# Editing a minibinder against a winged helix-turn-helix regulator

The target is a winged helix-turn-helix transcriptional regulator from Enterobacteriaceae.

Target sequence: MAEGAKILGDRWVLLILREAFYGVTRFETMQTHTHITRQTLTTRLKTMTEMGLLRKVPYREAGARERYEYVLTDKS

Starting binder: NEEEEVEKLVLEFLEAVEKLKRRFRRARRAGDEDAERLEKKLRQGKRILRIFRSIFSSSGASPELIREIEEVLQ

Predicted complex (target, then binder):
Amino acid sequence: MAEGAKILGDRWVLLILREAFYGVTRFETMQTHTHITRQTLTTRLKTMTEMGLLRKVPYREAGARERYEYVLTDKS
Amino acid sequence: NEEEEVEKLVLEFLEAVEKLKRRFRRARRAGDEDAERLEKKLRQGKRILRIFRSIFSSSGASPELIREIEEVLQ
Repeated sequence: MAEGAKILGDRWVLLILREAFYGVTRFETMQTHTHITRQTLTTRLKTMTEMGLLRKVPYREAGARERYEYVLTDKS
Repeated sequence: NEEEEVEKLVLEFLEAVEKLKRRFRRARRAGDEDAERLEKKLRQGKRILRIFRSIFSSSGASPELIREIEEVLQ
């Protein structure tokens, strides 16, 4: 258990990075493509954002709640 | 098993980046406007590969997989 979460090397992180590479930015689209559970996808996106792999971009649709898109950072 | 799934995912991504390298080289040589777009995408792909390498290095993943990543990064 700890090795996957610690290294971010479980297949979920890899799948999310691949999705982001192909231009997928929305949570629900990533979930549909990867079949990652909502809880796991939430946790992985949070960690990847904290590590600077992704950045959260506010979703401007006001709706009933805040939404975010997740975009690969541009570090070179 | 999970390890095989990860290996397949990485190998497929390596192939995609390698194809992107070839597309970029052809576009650059031809003076094609797509060269700039392909170069940006290639940088993104290589950045992801460096992340994969870092993850595998700290987890003790197969040295062969890390070596393949390094070859594509060149």

Every structure and binding outcome here comes from computed models of the complex, not from measurement.

## F13A+E18A+I55Y

With F13A+E18A+I55Y, would the binder hold on more firmly? No, it is predicted to hold about as firmly, so the starting design remains the baseline, the best so far and the parent of the next mutant. Binder Y55 settles against target G9, D10 and L14, while A13 gives up target F21. Gain and loss may cancel.

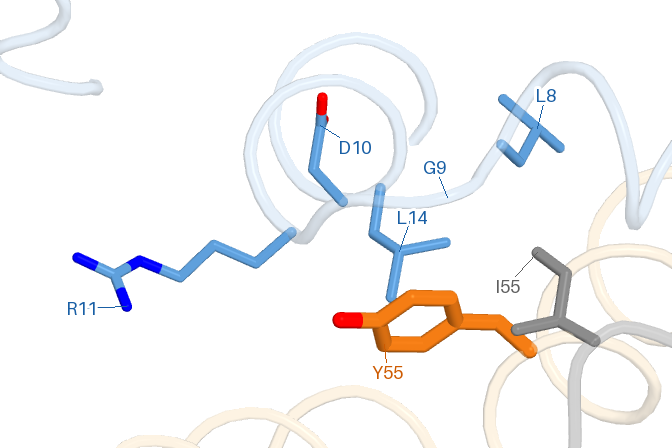
I55Y near target G9, D10 and L14 (blue), old side chain gray and new orange, with the old binder laid onto the new pose. In every panel, a dashed line is a polar contact in that particular model; the discussion ignores those that don't recur across predictions.

## L9F+E12K+R47A

After L9F+E12K+R47A, how well does the binder bind? Far less well, the prediction says, with no reliable placement on the target. Binder L9 had nestled among target L14, L15 and R18, where a ring may fit poorly, and alanine cannot replace binder R47's hydrogen bonds to target G52, T73 and K75.

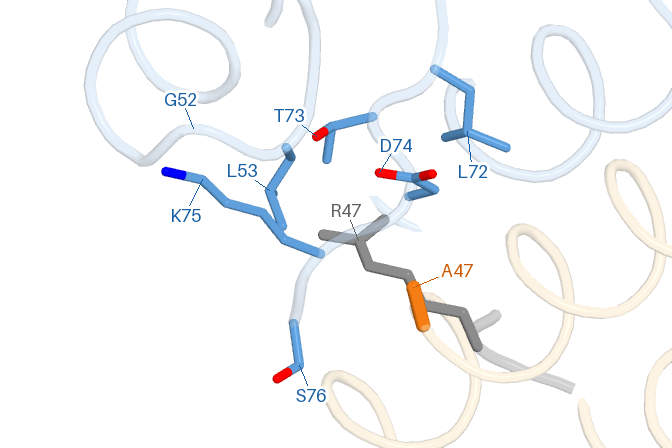
R47A beside target G52, T73 and K75.

## I51V+I55Y+S59K

Can you say whether I51V+I55Y+S59K attaches better? No, predicted attachment is about as before. Binder V51 keeps target L17 and trades L53 for L8, while binder Y55 meets target L8 and L14. Hydrophobic contacts are rearranged without clear gain, and the baseline stays.

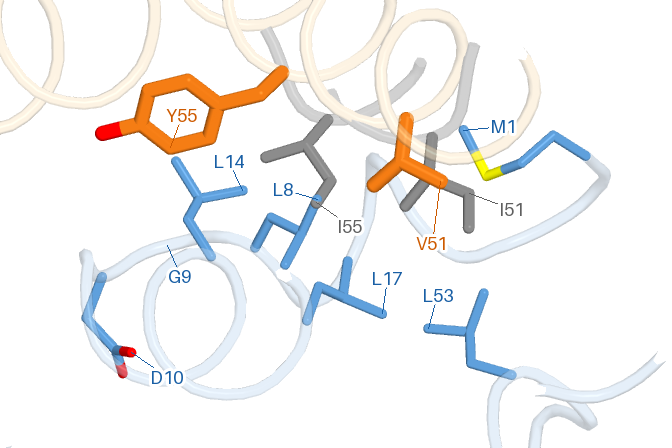
I55Y and I51V among target L8, L14, L17 and L53.

## R47F+I48M+F56Y

Is R47F+I48M+F56Y likely to make the binder stickier? No, modelled binding is about unchanged. Binder M48 covers target L17, F21 and L72 as isoleucine did. Binder F47 lies along target T73, K75 and S76 without arginine's hydrogen bonds, suggesting that nonpolar contact can substitute for them.

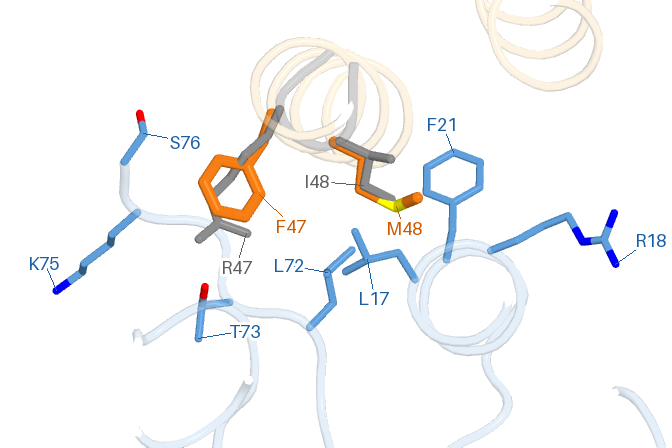
R47F and I48M with target L17, F21, L72 and K75.

## L9R+L20E+K41L

What would you expect from L9R+L20E+K41L? Expect much weaker binding. Binder R9 brings positive charge close to target R11, the binder shifts, and its E2 and E5 lose their salt bridges to that arginine. Repulsion is plausible, but K41L also removes a hydrogen bond to the backbone of target F21.

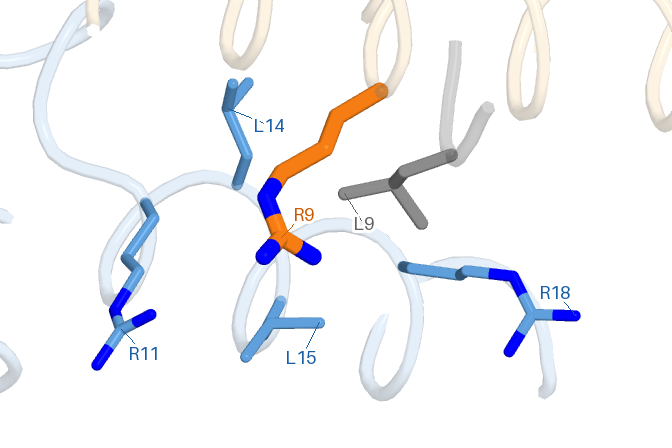
L9R near target R11, L14, L15 and R18.

## V6Y+K41Q+G45D

True or false: V6Y+K41Q+G45D changes binding very little? False; predicted binding deteriorates sharply, and no dependable complex emerges. Tyrosine may crowd the spot where binder V6 met target R11 and L14, and binder D45 may put a charge beside the hydrophobic target F21.

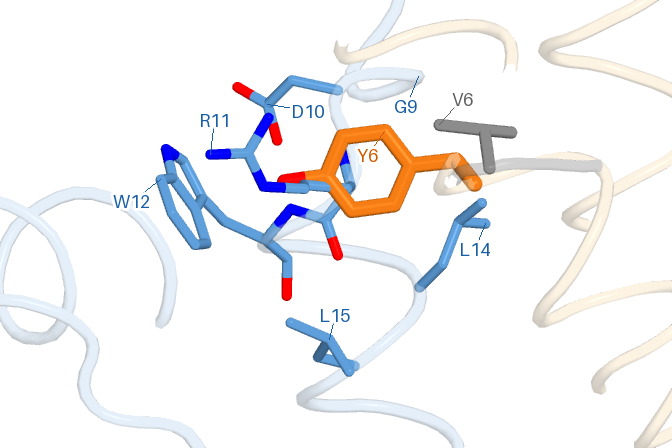
V6Y near target R11 and L14, with the mutant laid onto the earlier pose.

## L9F+F13W+F52M

Would L9F+F13W+F52M give a firmer grip? No, the predicted grip is far weaker, and the binder's position is uncertain. The three original side chains together covered target L14, L15, L17, R18 and F21. Their replacements are hydrophobic too, so shape probably matters here.

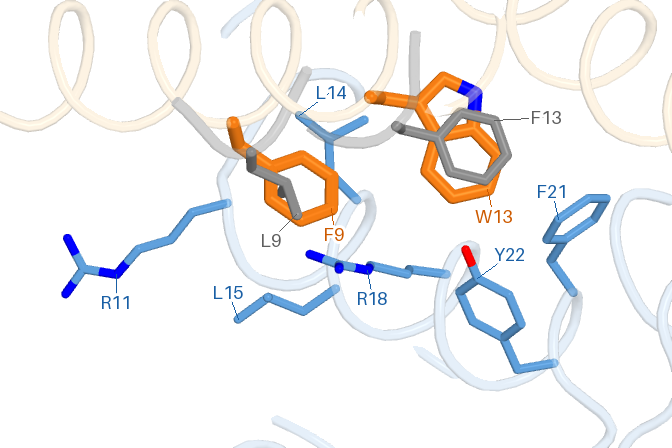
L9F and F13W with target L14, R18 and F21.

## L9F+F13H+S59E

How well does the L9F+F13H+S59E mutant bind? Much less well, by prediction. Binder F9 reaches target L14 and R18 but misses L15. The pose moves, separating binder V6 from target R11 and binder I48 from target L17, perhaps because the rigid ring cannot sit as leucine does.

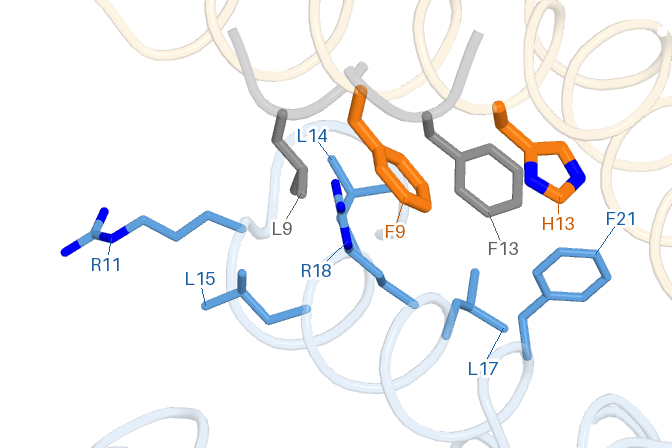
L9F and F13H with target L14, L15, R18 and F21.

## E2R+R47M+I55Y

Does the binder attach better after E2R+R47M+I55Y? Yes, it is predicted to, and this mutant becomes the baseline. Flexible, nonpolar binder M47 gives up arginine's hydrogen bonds and lies along target L72 through K75. Nearby, binder R43 gains a salt bridge to target D74, and binder Q44 a hydrogen bond to the backbone of target L72.

Binder Y55 covers target G9, D10 and L14, where isoleucine made only glancing contact. Binder R2 touches target R11 but replaces a salt bridge with like charges, so the three edits need not all help.

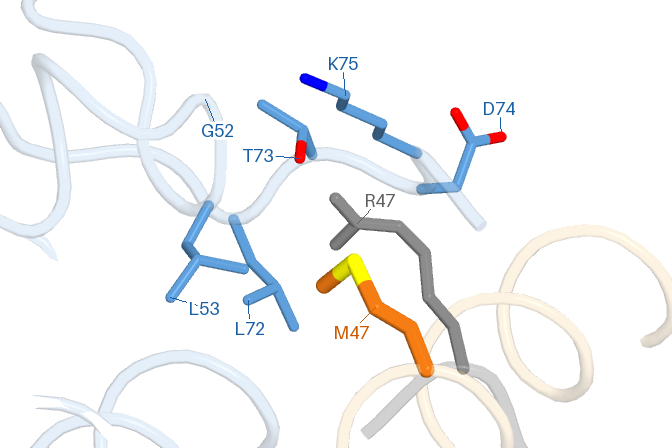
R47M beside target L72, T73, D74 and K75.

## F13L+M47P+I48R

Is F13L+M47P+I48R likely to be stickier? No, it is predicted to be far less sticky, with no trustworthy pose. Proline may disturb the binder's second helix, and binder R48 puts a charge where isoleucine met hydrophobic target L17, F21 and L72.

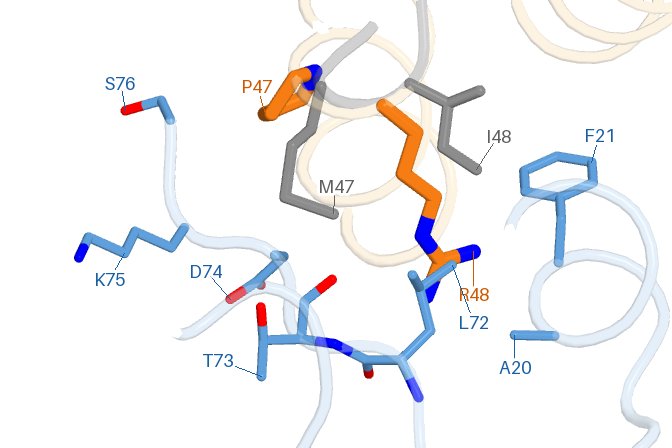
I48R and M47P near target F21 and L72, with the mutant laid onto the earlier pose.

## F13I+M47F+I51P

What should we expect from F13I+M47F+I51P? Expect roughly unchanged binding, so the baseline holds. Binder P51 loses target L8, L17 and L53, but the pose shifts and binder I13 reaches target L14, R18 and F21. New contacts along the first helix may compensate.

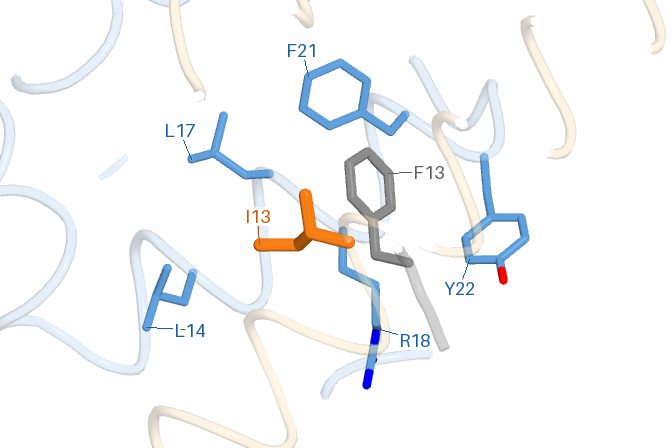
F13I with target L14, R18 and F21.

## K40H+K41M+F52V

Is it true that K40H+K41M+F52V makes little difference? No; computed binding falls steeply. Binder H40 gains a hydrogen bond to target D74, but binder M41 loses the one to target F21, and the smaller binder V52 only grazes target L14. The losses apparently dominate.

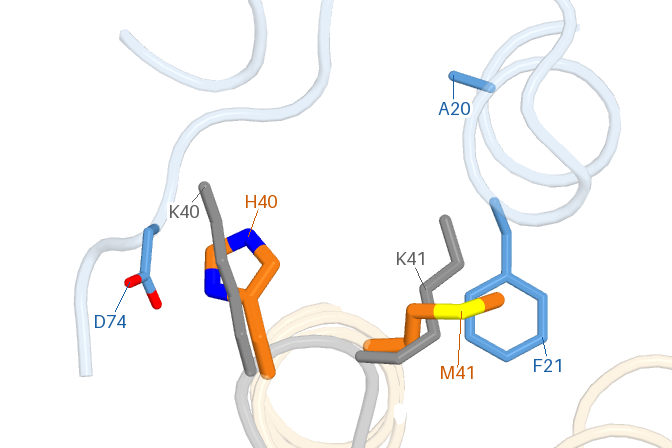
K41M and K40H with target F21 and D74.

## F13M+R43G+Q44N

Would F13M+R43G+Q44N hold the target more firmly? No, less firmly in the model. Binder G43 cannot form the salt bridge to target D74, and the shorter binder N44 loses the hydrogen bond to target L72. These links seem to outweigh binder M13's added contact with target R18.

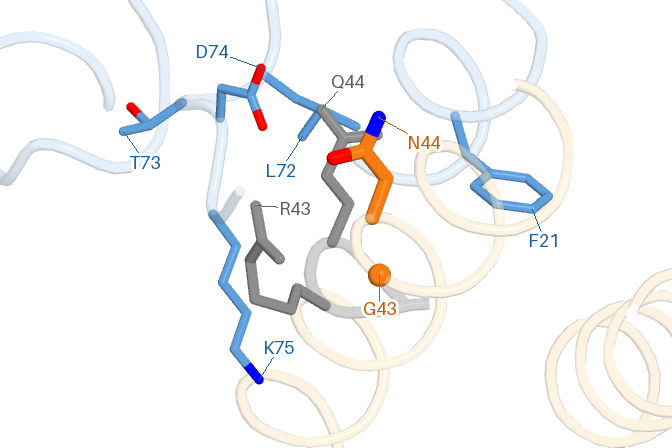
Q44N and R43G with target F21, L72 and D74.

## L9I+R50A+F52N

After L9I+R50A+F52N, how good is binding? It is predicted to be far poorer. Binder I9 keeps target L15 but loses R18. Polar binder N52 scarcely reaches target L14, which binder Y55 also leaves, so lost hydrophobic cover is a likely cause.

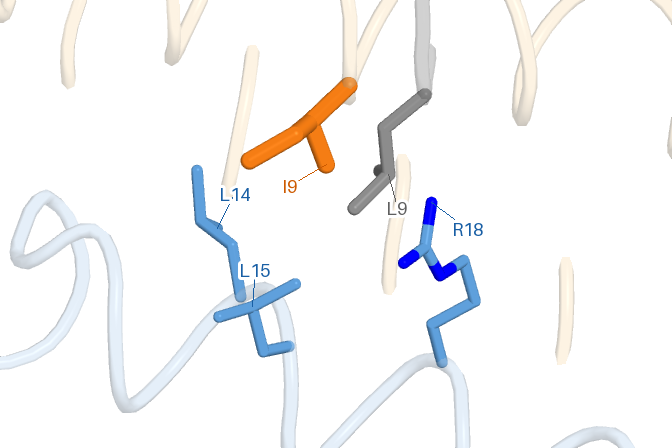
L9I with target L14, L15 and R18.

## D34A+I48V+I51V

Can you tell whether D34A+I48V+I51V attaches better? Yes, predicted attachment improves, and these edits join the baseline. Binder V48 keeps target L17 and L72 while releasing F21, and binder V51 keeps target L8, L17 and L53. Binder position 34 has no steady contact before or after. Smaller side chains may seat more comfortably, but the contacts do not explain the gain.

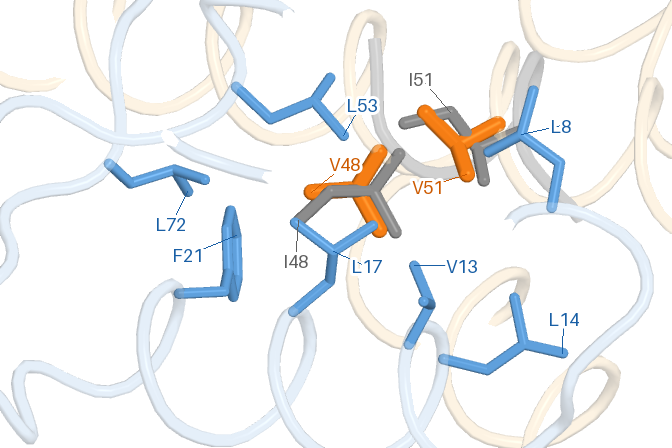
I51V and I48V among target L8, L17, L53 and L72.

## E3R+L20V+E39G

Will E3R+L20V+E39G make the binder stickier? No, it is predicted to be less sticky. None of these positions makes more than a passing touch on the target, so contacts offer no explanation. Glycine might loosen the binder's second helix.

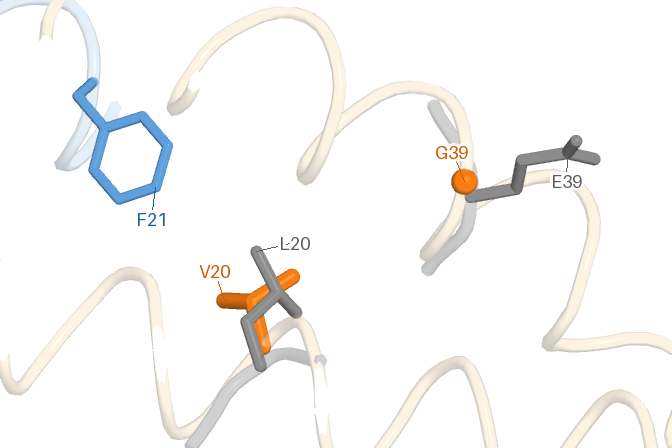
L20V and E39G with target F21.

## R2K+K41L+R43Q

What would R2K+K41L+R43Q do? Expect weaker binding. Binder L41 lacks the hydrogen bond to target F21, neutral binder Q43 loses target D74, and binder Q44's hydrogen bond to target L72 goes too. Losing these polar links together probably loosens the interface.

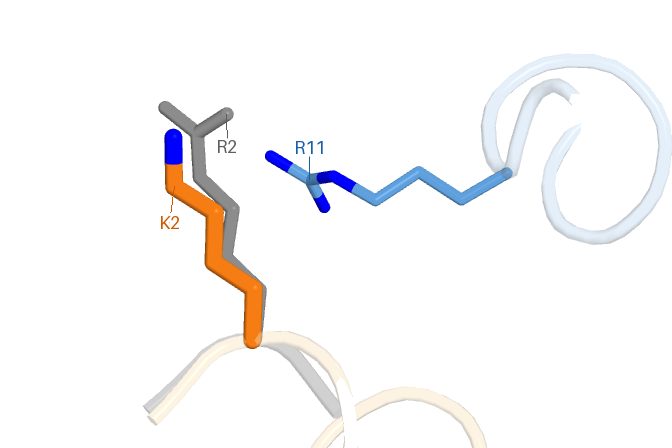
R2K beside target R11.

## R2I+E5R+L9A

True or false: R2I+E5R+L9A leaves binding nearly unchanged? False; modelled binding deteriorates. Binder I2 removes a like-charge pairing and touches target R11, W12 and L15, while binder R5 hydrogen-bonds to the backbone of target T34. These gains may not repay shrinking binder L9, whose replacement reaches only target R18.

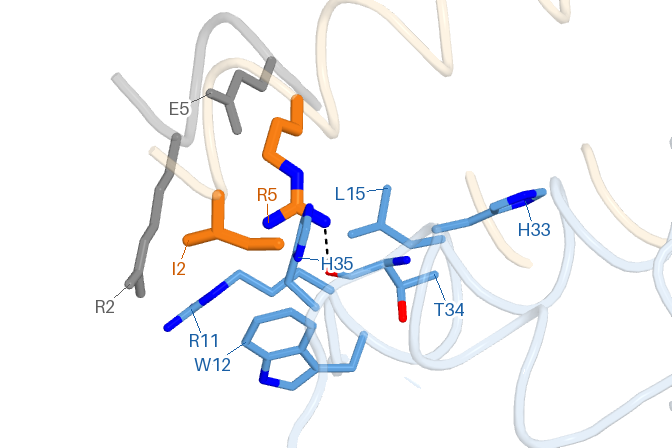
R2I and E5R near target R11, W12 and T34, with the old binder laid onto the new pose.

## L9M+V51R+F52M

Would L9M+V51R+F52M tighten the hold? No, the predicted hold is much weaker. Both methionines keep their predecessors' contacts, but binder R51 loses target L8 and lies against target L17 and L53, plausibly a costly place for a charge. Binder M47 also lets go of target T73 and K75.

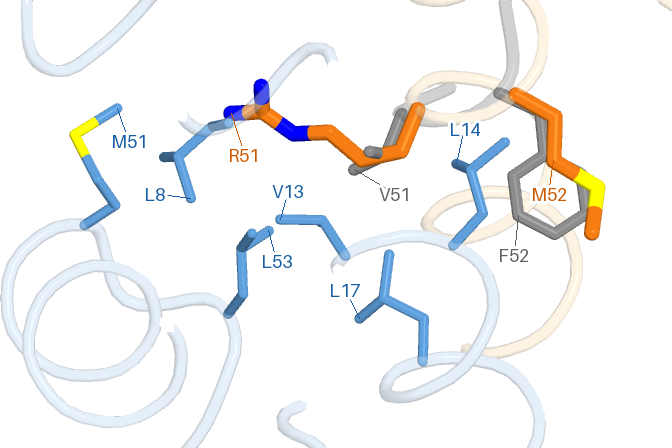
V51R and F52M among target L8, L14, L17 and L53.

## E2R+D34A+R47M+I48V+I51V+I55Y

The best design overall combines E2R+R47M+I55Y with D34A+I48V+I51V. Its interface is confidently modelled, and it is predicted to bind far better than the start.

Final binder: NREEEVEKLVLEFLEAVEKLKRRFRRARRAGDEAAERLEKKLRQGKMVLRVFRSYFSSSGASPELIREIEEVLQ

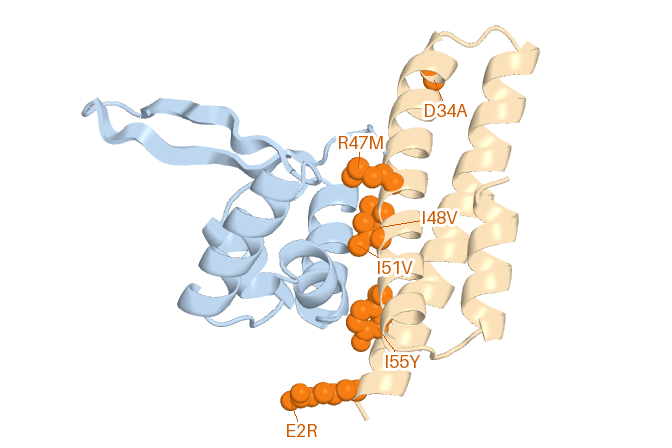
The final complex, target pale blue and binder pale orange, with side chains that differ from the start as orange spheres.

What does this target want? Since edits always come in threes, each positional preference is an inference. The predictions favor compact hydrophobic side chains at binder 48 and 51, facing target L8, L17, L53 and L72, with binder M47 and Y55 extending the cover on either side. They favor keeping binder L9 against target L15 and R18, and binder F52 against target L14: every mutant altering either fares worse. Binder position 13 is more forgiving.

Around this core, the predictions favor polar links from binder K41 and Q44 to the backbones of target F21 and L72, and from binder R43 to target D74. They argue against removing those links, reshaping binder 9 or 52, or placing a charge at binder 48 or 51.